Antibody Fv design against a PTS EIIA type-4 domain

The target was a PTS EIIA type-4 domain-containing protein from unclassified Elusimicrobiota, and the sequence used may be just one domain of it. The site was mostly helical, with some loop residues, and mixed hydrophobic patches with charged side chains and exposed backbone.

Target sequence: MIKIIVVTHGDFGAYLIEAAEGIAGAQKEGLKNVSISPKMSLEIINEVISKAVEELGTQEGLIFMTDMPGGTPMNVSLSIAAKIENSAVICGINISMMISAFMNRKNMDLEKLVEKIVNDGKRSICEVKSLLKKQNI

Starting Fv: VH: EVQLVQSGAEVKKPGSSVKVSCKASGGIFMFYPISWVRQAPGQGLEWMGGILLLIDFINYAQKFQGRVTITADESTSTAYMELSSLRSEDTAVYYCARTGGDDLQYLASWGQGTLVTVSS VL: NFMLTQPHSVSESPGKTVTISCTRSSGSIGDSYVYWYQQRPGSAPTTVIYRNSKRPSGVPDRFSGSIDSSSNSASLTISGLKTEDEADYYCQSYDSSTDSFVFGGGTKLTVL

Predicted complex (target, then binder):
Amino acid sequence: MIKIIVVTHGDFGAYLIEAAEGIAGAQKEGLKNVSISPKMSLEIINEVISKAVEELGTQEGLIFMTDMPGGTPMNVSLSIAAKIENSAVICGINISMMISAFMNRKNMDLEKLVEKIVNDGKRSICEVKSLLKKQNI
Amino acid sequence: EVQLVQSGAEVKKPGSSVKVSCKASGGIFMFYPISWVRQAPGQGLEWMGGILLLIDFINYAQKFQGRVTITADESTSTAYMELSSLRSEDTAVYYCARTGGDDLQYLASWGQGTLVTVSS
Amino acid sequence: NFMLTQPHSVSESPGKTVTISCTRSSGSIGDSYVYWYQQRPGSAPTTVIYRNSKRPSGVPDRFSGSIDSSSNSASLTISGLKTEDEADYYCQSYDSSTDSFVFGGGTKLTVL
């Protein structure tokens, strides 16, 4: 199955994982969280992420799921992923992207899975009162 | 309150196909998985497969892989289950069921069931 | 990849307590939640216990659920049995390795 590293400012990723597992079920393997604090140097951040990569392995594919576009979690993950042929970096994560990844990572190749996660994440963002009006609810 | 209303009973010949509908009301259709579960006379519940439109996810129980097709029409809030190459052992009540929004691992609401009888 | 095994039938007198077991064949019973459904003749199932031990609104508190790791099983306990409790009961769990719902074989409860 394709492996996932969630890399975020602070514990956002840990809480996002907790919520997604509460909804869609626990992930017993192939998932790591890396929380980045303001006190960590770039060298330490790189070491922690690289260790998570080593523990997961990359042969089956690896996705870095990050928060703020252009932030340190994304940028360090991208520099590490540049050295990993079978990898991808996603930014701007939300809970639907986590659920999509959990449910689809066993049965898809990396390129298709990345495309699906991104599309599912975009589709999940909606203004609900307008949707209810369209359905006459 | 969620309501799931299924199509009426059907009598089919061996070798044909059946397509059962399940119209959902209460909530935004694409947010919730719809599962199909069957029950042969005097027997237990058997999960067939399910669909979640939000993430375009479809999964089938291995026993039914290749014979069952689950689809959905968001514009009518209706899910469909089609079972092909029918045999007498496919005689059963077919239920649709929907999960809750906070837990995708249990079937919170059930349709009334659709009896499908396969006989010569 | 696992099965849930229930007794085929149980019976008990009104006012007494009955326990229906649900044993998992492989892996740990604690790896996923267990759900319990009641089905009366001619009717669709309804939930009486979710997430091992929680009751939906409207389900009497004489219905309870529990997990026993040592026997790798879940149990539905019905105290103060009433004749209206006569029904079929199914346990269900989720297999995250196959993204599948797994039902027990069902237990017929007779209230004599």
């Amino acid at each position: 199955m394709i492996k996932i590293i969630v890399v975020t400012h602070g514990d956002f990723g840990a809480y996002l994982i907790e919520a997604a597992e509460g909804i869609a079920g626990a992930q017993k393997e192939g998932l790591k969280n890396v929380s980045i604090s303001p006190k960590m140097s770039l060298e330490i951040i790189n070491e922690v992420i690289s260790k998570a990569v080593e523990e997961l392995g990359t042969q089956e594919g690896l996705i870095f799921m990050t928060d703020m576009p252009g932030g340190t979690p994304m940028n360090v993950s991208l520099s590490i992923a540049a050295k990993i042929e079978n990898s991808a970096v996603i930014c701007g994560i939300n809970i639907s992207m986590m659920i999509s990844a959990f449910m689809n990572r066993k049965n898809m190749d990396l390129e298709k899975l990345v495309e699906k996660i991104v599309n599912d994440g975009k589709r999940s963002i909606c203004e609900v009162k307008s949707l209810l009006k369209k359905q006459n609810i | 309150e969620v309501q799931l209303v299924q199509s009426g009973a059907e009598v089919k010949k061996p070798g044909s196909s059946v397509k059962v509908s399940c119209k959902a009301s209460g909530g935004i259709f694409m947010f919730y998985p719809i599962s199909w579960v069957r029950q042969a006379p005097g027997q237990g519940l058997e999960w067939m497969g399910g669909i979640l439109l939000l993430i375009d996810f479809i999964n089938y129980a291995q026993k039914f892989q290749g014979r069952v097709t689950i689809t959905a029409d968001e514009s009518t809030s209706t899910a469909y289950m089609e079972l092909s190459s029918l045999r007498s052992e496919d005689t059963a009540v077919y239920y649709c069921a929907r999960t809750g929004g906070d837990d995708l691992q249990y079937l919170a609401s059930w349709g009334q069931g659709t009896l499908v009888t396969v006989s010569s | 990849n696992f099965m849930l095994t229930q007794p085929h039938s149980v019976s008990e007198s009104p006012g007494k307590t009955v326990t229906i077991s649900c044993t998992r064949s492989s892996g740990s019973i604690g790896d996923s939640y267990v759900y319990w459904y009641q089905q009366r003749p001619g009717s669709a199932p309804t939930t009486v216990i979710y997430r091992n031990s929680k009751r939906p609104s409207g389900v009497p508190d004489r219905f309870s659920g529990s997990i026993d790791s040592s026997s790798n099983s879940a149990s539905l306990t019905i105290s103060g049995l009433k004749t209206e409790d006569e029904a079929d009961y199914y346990c269900q769990s989720y297999d995250s390795s196959t993204d599948s719902f797994v039902f027990g074989g069902g237990t017929k409860l007779t209230v004599l």

Numbering runs sequentially along each chain rather than following an antibody scheme. Nothing was measured: the structures were computed, and the effect of each change was inferred from the predicted interface. Each candidate was built on the best design so far, called the baseline, and compared with it.

1. Heavy-chain F29Q with light-chain S96Y gave a predicted loss. Heavy-chain F29 had only grazed target Q135, while light-chain S96 had made a backbone hydrogen bond to target K106. The candidate could not be placed confidently on the target, so there were no new contacts to interpret. Tyrosine may have been too bulky for the serine's place, but either change could have been responsible.

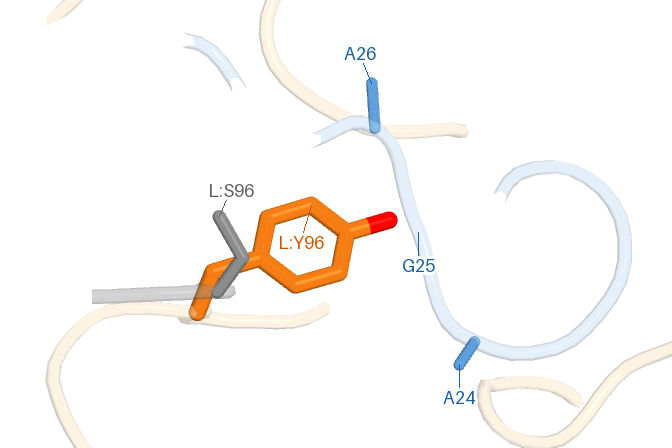
Light-chain S96Y is shown near target A24, G25 and A26, with the old side chain gray, the new one orange and target residues blue. Throughout, dashed lines are the polar contacts of just the one model drawn; a bond that most other predictions lack is treated as absent in the text.

2. Heavy-chain F31V plus light-chain D31V also came out as a predicted loss. The phenylalanine in CDR-H1 had rested on target C126, and the aspartate in CDR-L1 had formed a salt bridge with target K28. No reliable pose emerged. Valine has neither the ring's reach nor the aspartate's charge, so both changes were plausible causes.

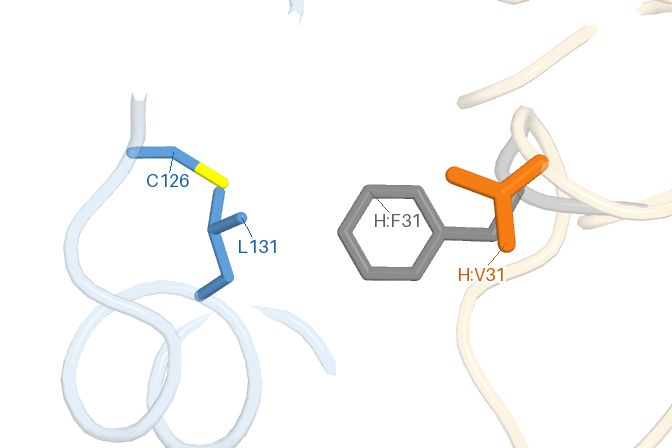
Heavy-chain F31V is overlaid on the earlier design's pose beside target C126 and L131.

3. Heavy-chain G101S produced a predicted gain and became the baseline. This CDR-H3 position had no steady target contact as either residue, but contacts appeared elsewhere. Heavy-chain Q105 hydrogen-bonded to the backbone of target G22, and light-chain S96 settled against target G25 and hydrogen-bonded to the backbone of target A26. Serine is less flexible than glycine, so it may have helped indirectly by steadying the loop.

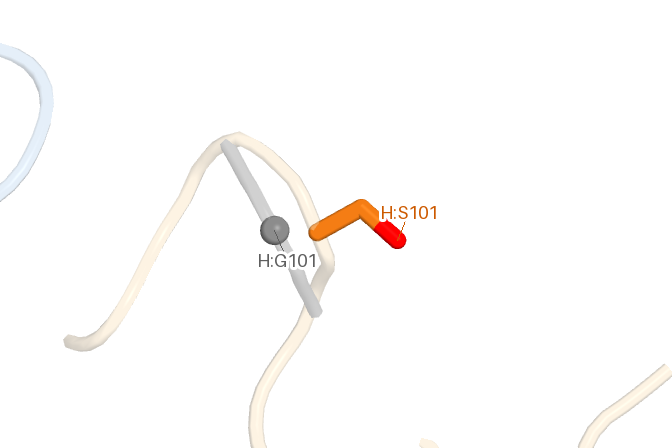
Heavy-chain G101S is shown with no target residue close enough to draw.

4. Combining heavy-chain I55E with light-chain Y94K led to a large predicted loss. The isoleucine in CDR-H2 had packed against target S100 and D120 and made a backbone hydrogen bond to target K116. The tyrosine in CDR-L3 had only brushed target A24 and M103. The new pose was uncertain, but both changes introduced a charge, which is costly to bury without a partner.

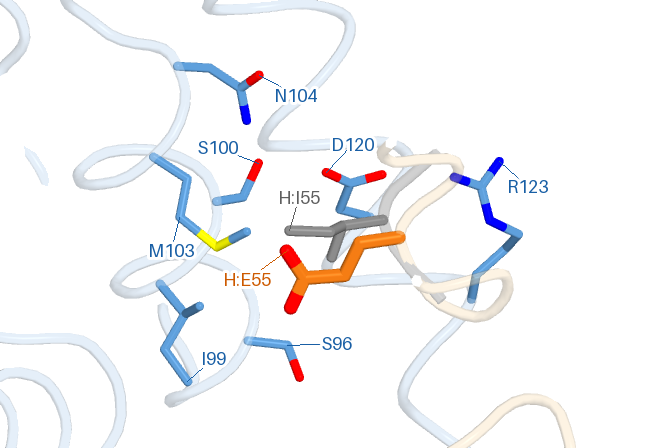
Heavy-chain I55E is shown among target residues including S100, M103, D120 and R123.

5. Heavy-chain I55E alone was a predicted loss, though a smaller one than the pair. It too lacked a dependable pose. Judging from the isoleucine's contacts, glutamate probably gave up nonpolar packing and brought a negative charge close to target D120. The comparison also suggested that light-chain Y94K had added harm of its own in the previous candidate.

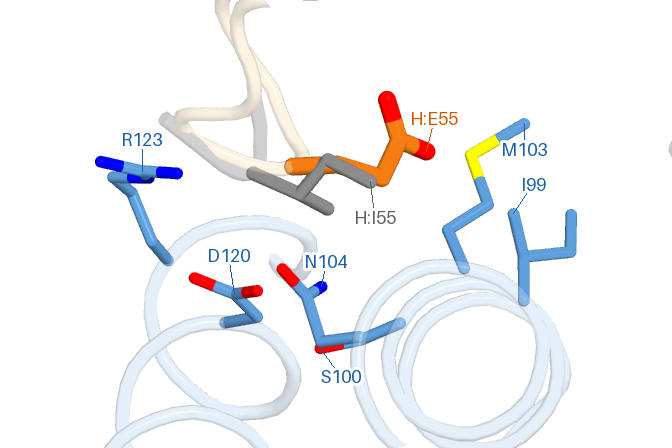
Heavy-chain I55E is shown with target I99, S100, M103, N104, D120 and R123.

6. Heavy-chain F31L and D103M together brought a large predicted loss. Heavy-chain F31 had lain against target C126, and heavy-chain D103 in CDR-H3 had made only glancing contact with target I23. No confident placement was found. Both candidates that removed the F31 ring had fared worse, hinting that it mattered, but each carried a second change that could have explained the result.

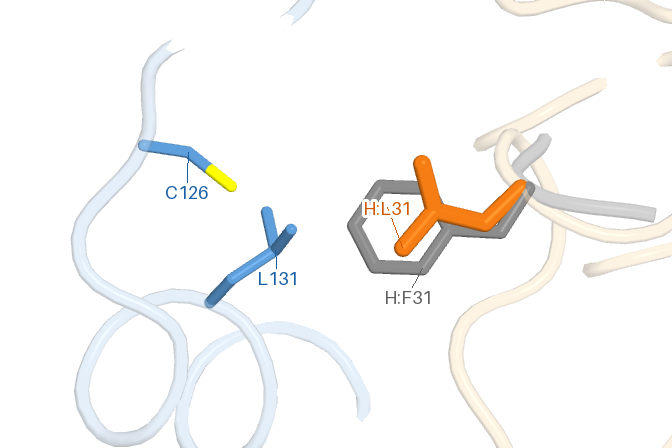
Heavy-chain F31L is shown beside target C126 and L131.

7. Heavy-chain I55Y left the prediction about level and was not kept. Tyrosine retained the backbone hydrogen bond to target K116 and the packing against D120. It traded target S100 for S96, I99 and M103, with a hydrogen bond to target S96, while heavy-chain L54 gained packing against target R123. The position evidently had room for a large uncharged side chain, though the extra contacts brought no net benefit.

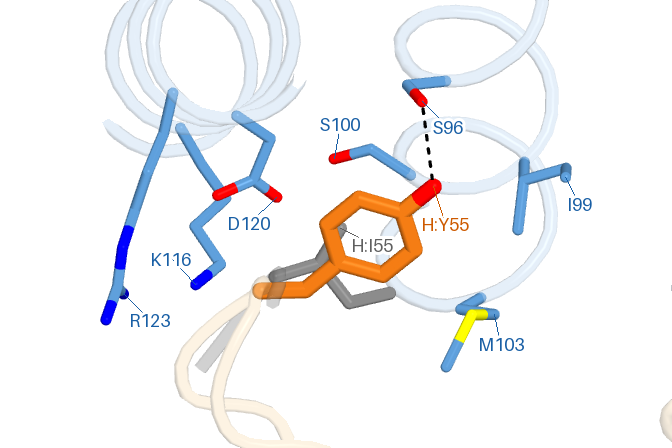
Heavy-chain I55Y is shown among target residues including S96, I99, M103, K116 and D120.

8. Light-chain D99G was predicted to be neutral, so the baseline stood. The aspartate in CDR-L3 had formed a salt bridge with target K106, whereas glycine made no lasting contact. The backbone hydrogen bond from light-chain S96 to target K106 also went, as did a close approach of like charges between light-chain R24 and target K28. Either that relief offset the missing bonds, or they had been worth little, as is common at exposed surfaces.

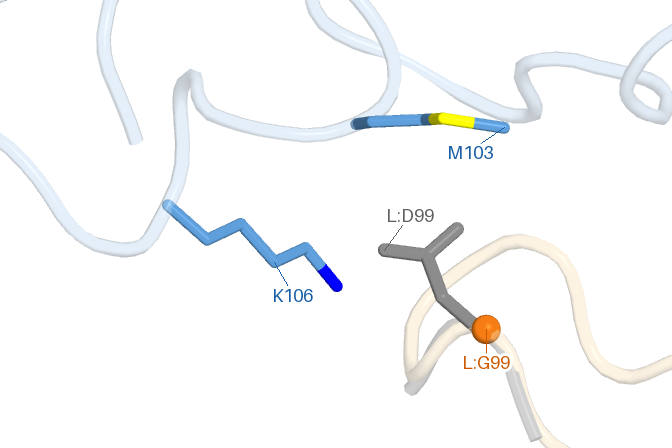
Light-chain D99G is shown near target M103 and K106.

9. With heavy-chain I28Y, the result was a predicted loss. This CDR-H1 isoleucine had nestled against target L131 and L132, a hydrophobic patch on a helix. The tyrosine version had no trustworthy pose. A reasonable inference was that a compact aliphatic side chain fitted those leucines better than a longer ring with a polar tip.

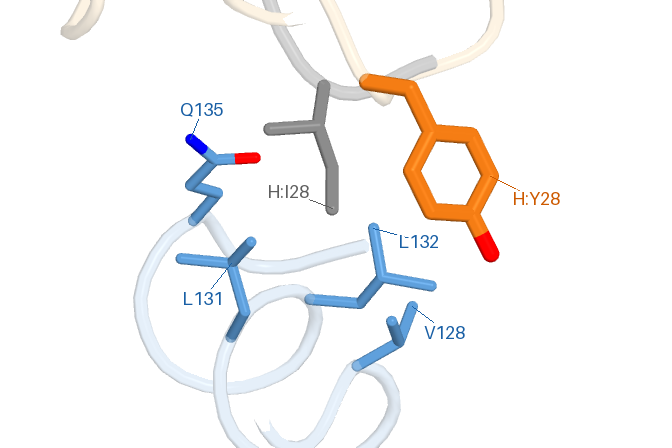
Heavy-chain I28Y is shown with target V128, L131, L132 and Q135.

10. Heavy-chain D56L with light-chain Y94G made little predicted difference and was set aside. In CDR-H2, leucine kept the backbone hydrogen bond to target K116, removed a like charge near target D120, and replaced a salt bridge to target R123 with packing. Glycine gave up the tyrosine's faint contacts with target A24 and M103. Elsewhere, heavy-chain L104 took over from Q105 against target A24, and the hydrogen bonds from heavy-chain Q105 to target G22 and light-chain S96 to target A26 disappeared. These effects may have cancelled.

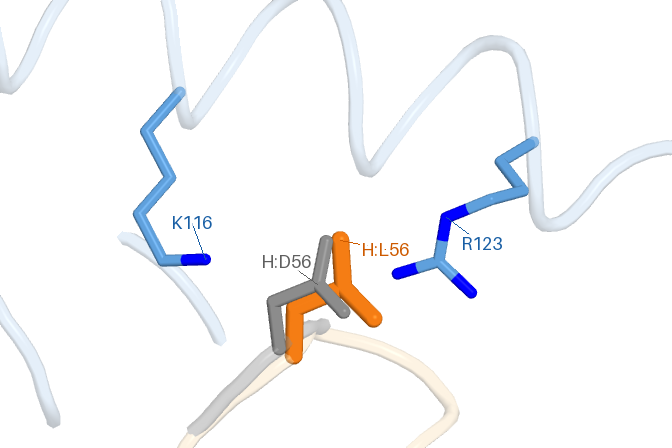
Heavy-chain D56L is shown beside target K116 and R123.

11. Heavy-chain M30D plus F57N roughly tied with the baseline and was not carried forward. The methionine had just reached target R123, and the aspartate held no steady contact. At heavy-chain position 57 in CDR-H2, ring packing against target M103 gave way to hydrogen bonds with target N104 and K116. Polar contacts seemed able to stand in for hydrophobic ones there.

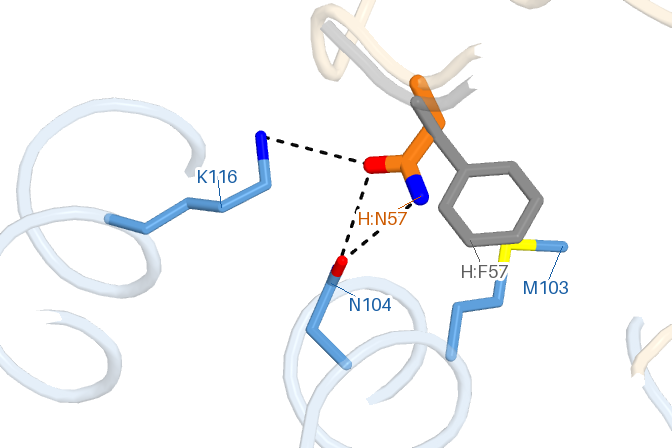
Heavy-chain F57N is shown with target M103, N104 and K116.

12. Heavy-chain F57Y with light-chain D99N yielded a predicted gain, and both entered the baseline. Tyrosine kept the ring against target M103 and extended the packing to target N104. Asparagine gave up the salt bridge to target K106, instead lying against target M103 and hydrogen-bonding to its backbone. Light-chain S96 also lost its backbone bond to target K106. Closer engagement of the target helix from both chains may have helped, but neither change could be credited alone.

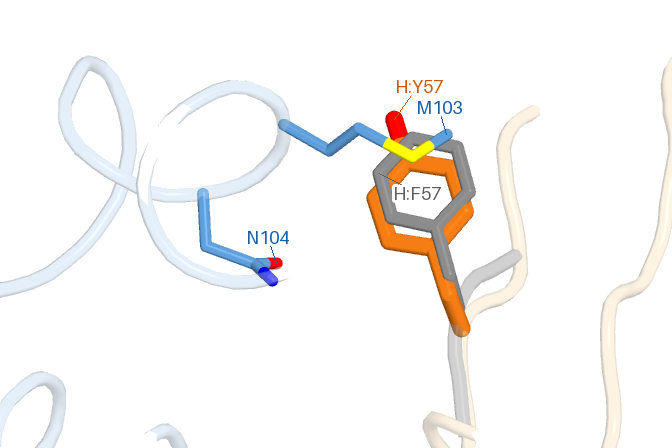
Heavy-chain F57Y is shown beside target M103 and N104.

13. Light-chain S96I gave neither a predicted gain nor a loss, and serine stayed. Isoleucine packed against target G25 and A26 but could not make serine's hydrogen bond to the A26 backbone. Heavy-chain Q105 also lost its hydrogen bond to target G22 and its packing against target A24 and G25. The added nonpolar surface may have only just made up for those contacts.

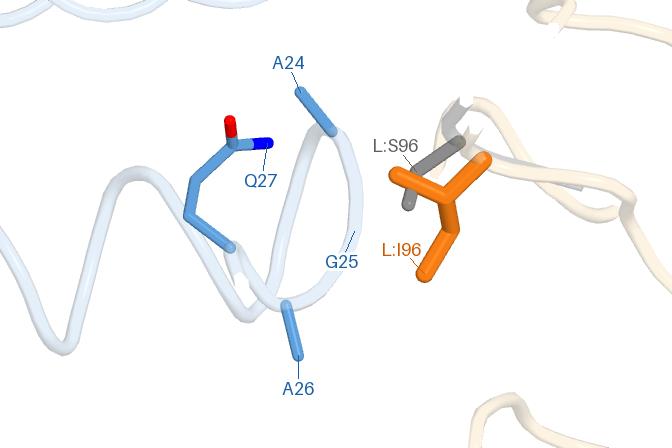
Light-chain S96I is shown along target A24, G25, A26 and Q27.

14. For heavy-chain P33M with light-chain S97Q, the outcome was a predicted gain, and both were kept. Neither proline nor methionine steadily touched the target from that CDR-H1 position. In CDR-L3, serine had skimmed target K106, and glutamine skimmed both K106 and K28. Light-chain S96 recovered its backbone hydrogen bond to target K106. These small differences did not clearly explain the result or show which change mattered.

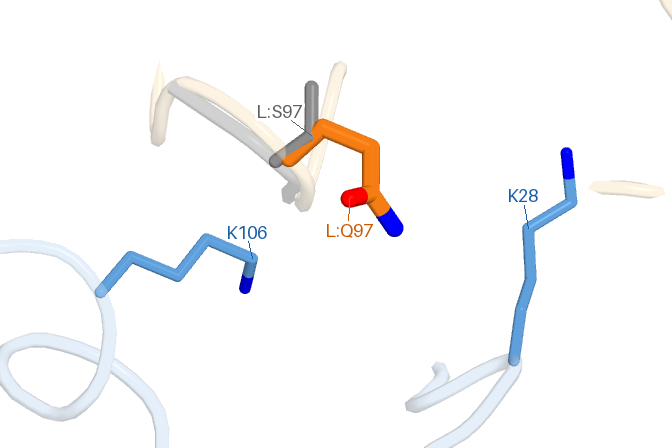
Light-chain S97Q is shown near target K28 and K106.

15. Heavy-chain I58T and D102T left the prediction essentially unchanged and were not adopted. Heavy-chain position 58 had no steady target contact before or after, and position 102 stayed in marginal contact with target G22 and I23. Both appeared peripheral enough to tolerate threonine.

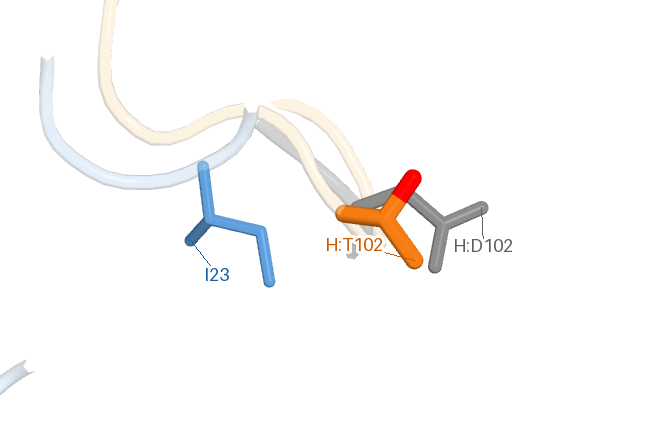
Heavy-chain D102T is shown beside target I23.

The best design was candidate 14, carrying heavy-chain P33M, F57Y and G101S with light-chain S97Q and D99N. It was a large predicted gain over the start, and its modelled interface was moderately confident.

Final Fv: VH: EVQLVQSGAEVKKPGSSVKVSCKASGGIFMFYMISWVRQAPGQGLEWMGGILLLIDYINYAQKFQGRVTITADESTSTAYMELSSLRSEDTAVYYCARTGSDDLQYLASWGQGTLVTVSS VL: NFMLTQPHSVSESPGKTVTISCTRSSGSIGDSYVYWYQQRPGSAPTTVIYRNSKRPSGVPDRFSGSIDSSSNSASLTISGLKTEDEADYYCQSYDSQTNSFVFGGGTKLTVL

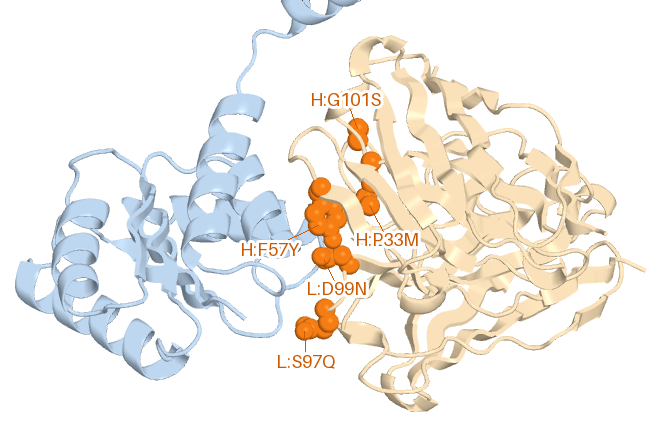
The whole final complex is shown with the target pale blue, the binder pale orange and the side chains that differ from the start as orange spheres.

The predictions favored hydrophobic contacts from the heavy chain: an aliphatic residue at 28 against target L131 and L132, probably an aromatic at 31 against target C126, and an uncharged residue at 55 beside target D120, where isoleucine and tyrosine did about equally well. Around target M103 and N104, they favored heavy-chain Y57 paired with light-chain N99.

Hydrogen bonds involving backbone carried much of the remaining modelled interface. Heavy-chain residues 54 to 56 held target R123 and K116, while heavy-chain L104 and Q105 and light-chain R51 and S96 engaged the target from G22 to A26. Serine at heavy-chain 101 seemed to support this indirectly, and heavy-chain M33 with light-chain Q97 was favored for unclear reasons.

The salt bridge to target K106 appeared dispensable, whereas the one from light-chain D31 to target K28 looked safer to keep, though it was never tested alone. The clearest things to avoid were glutamate at heavy-chain 55 and tyrosine at heavy-chain 28, followed less certainly by lysine at light-chain 94 and smaller aliphatic residues at heavy-chain 31.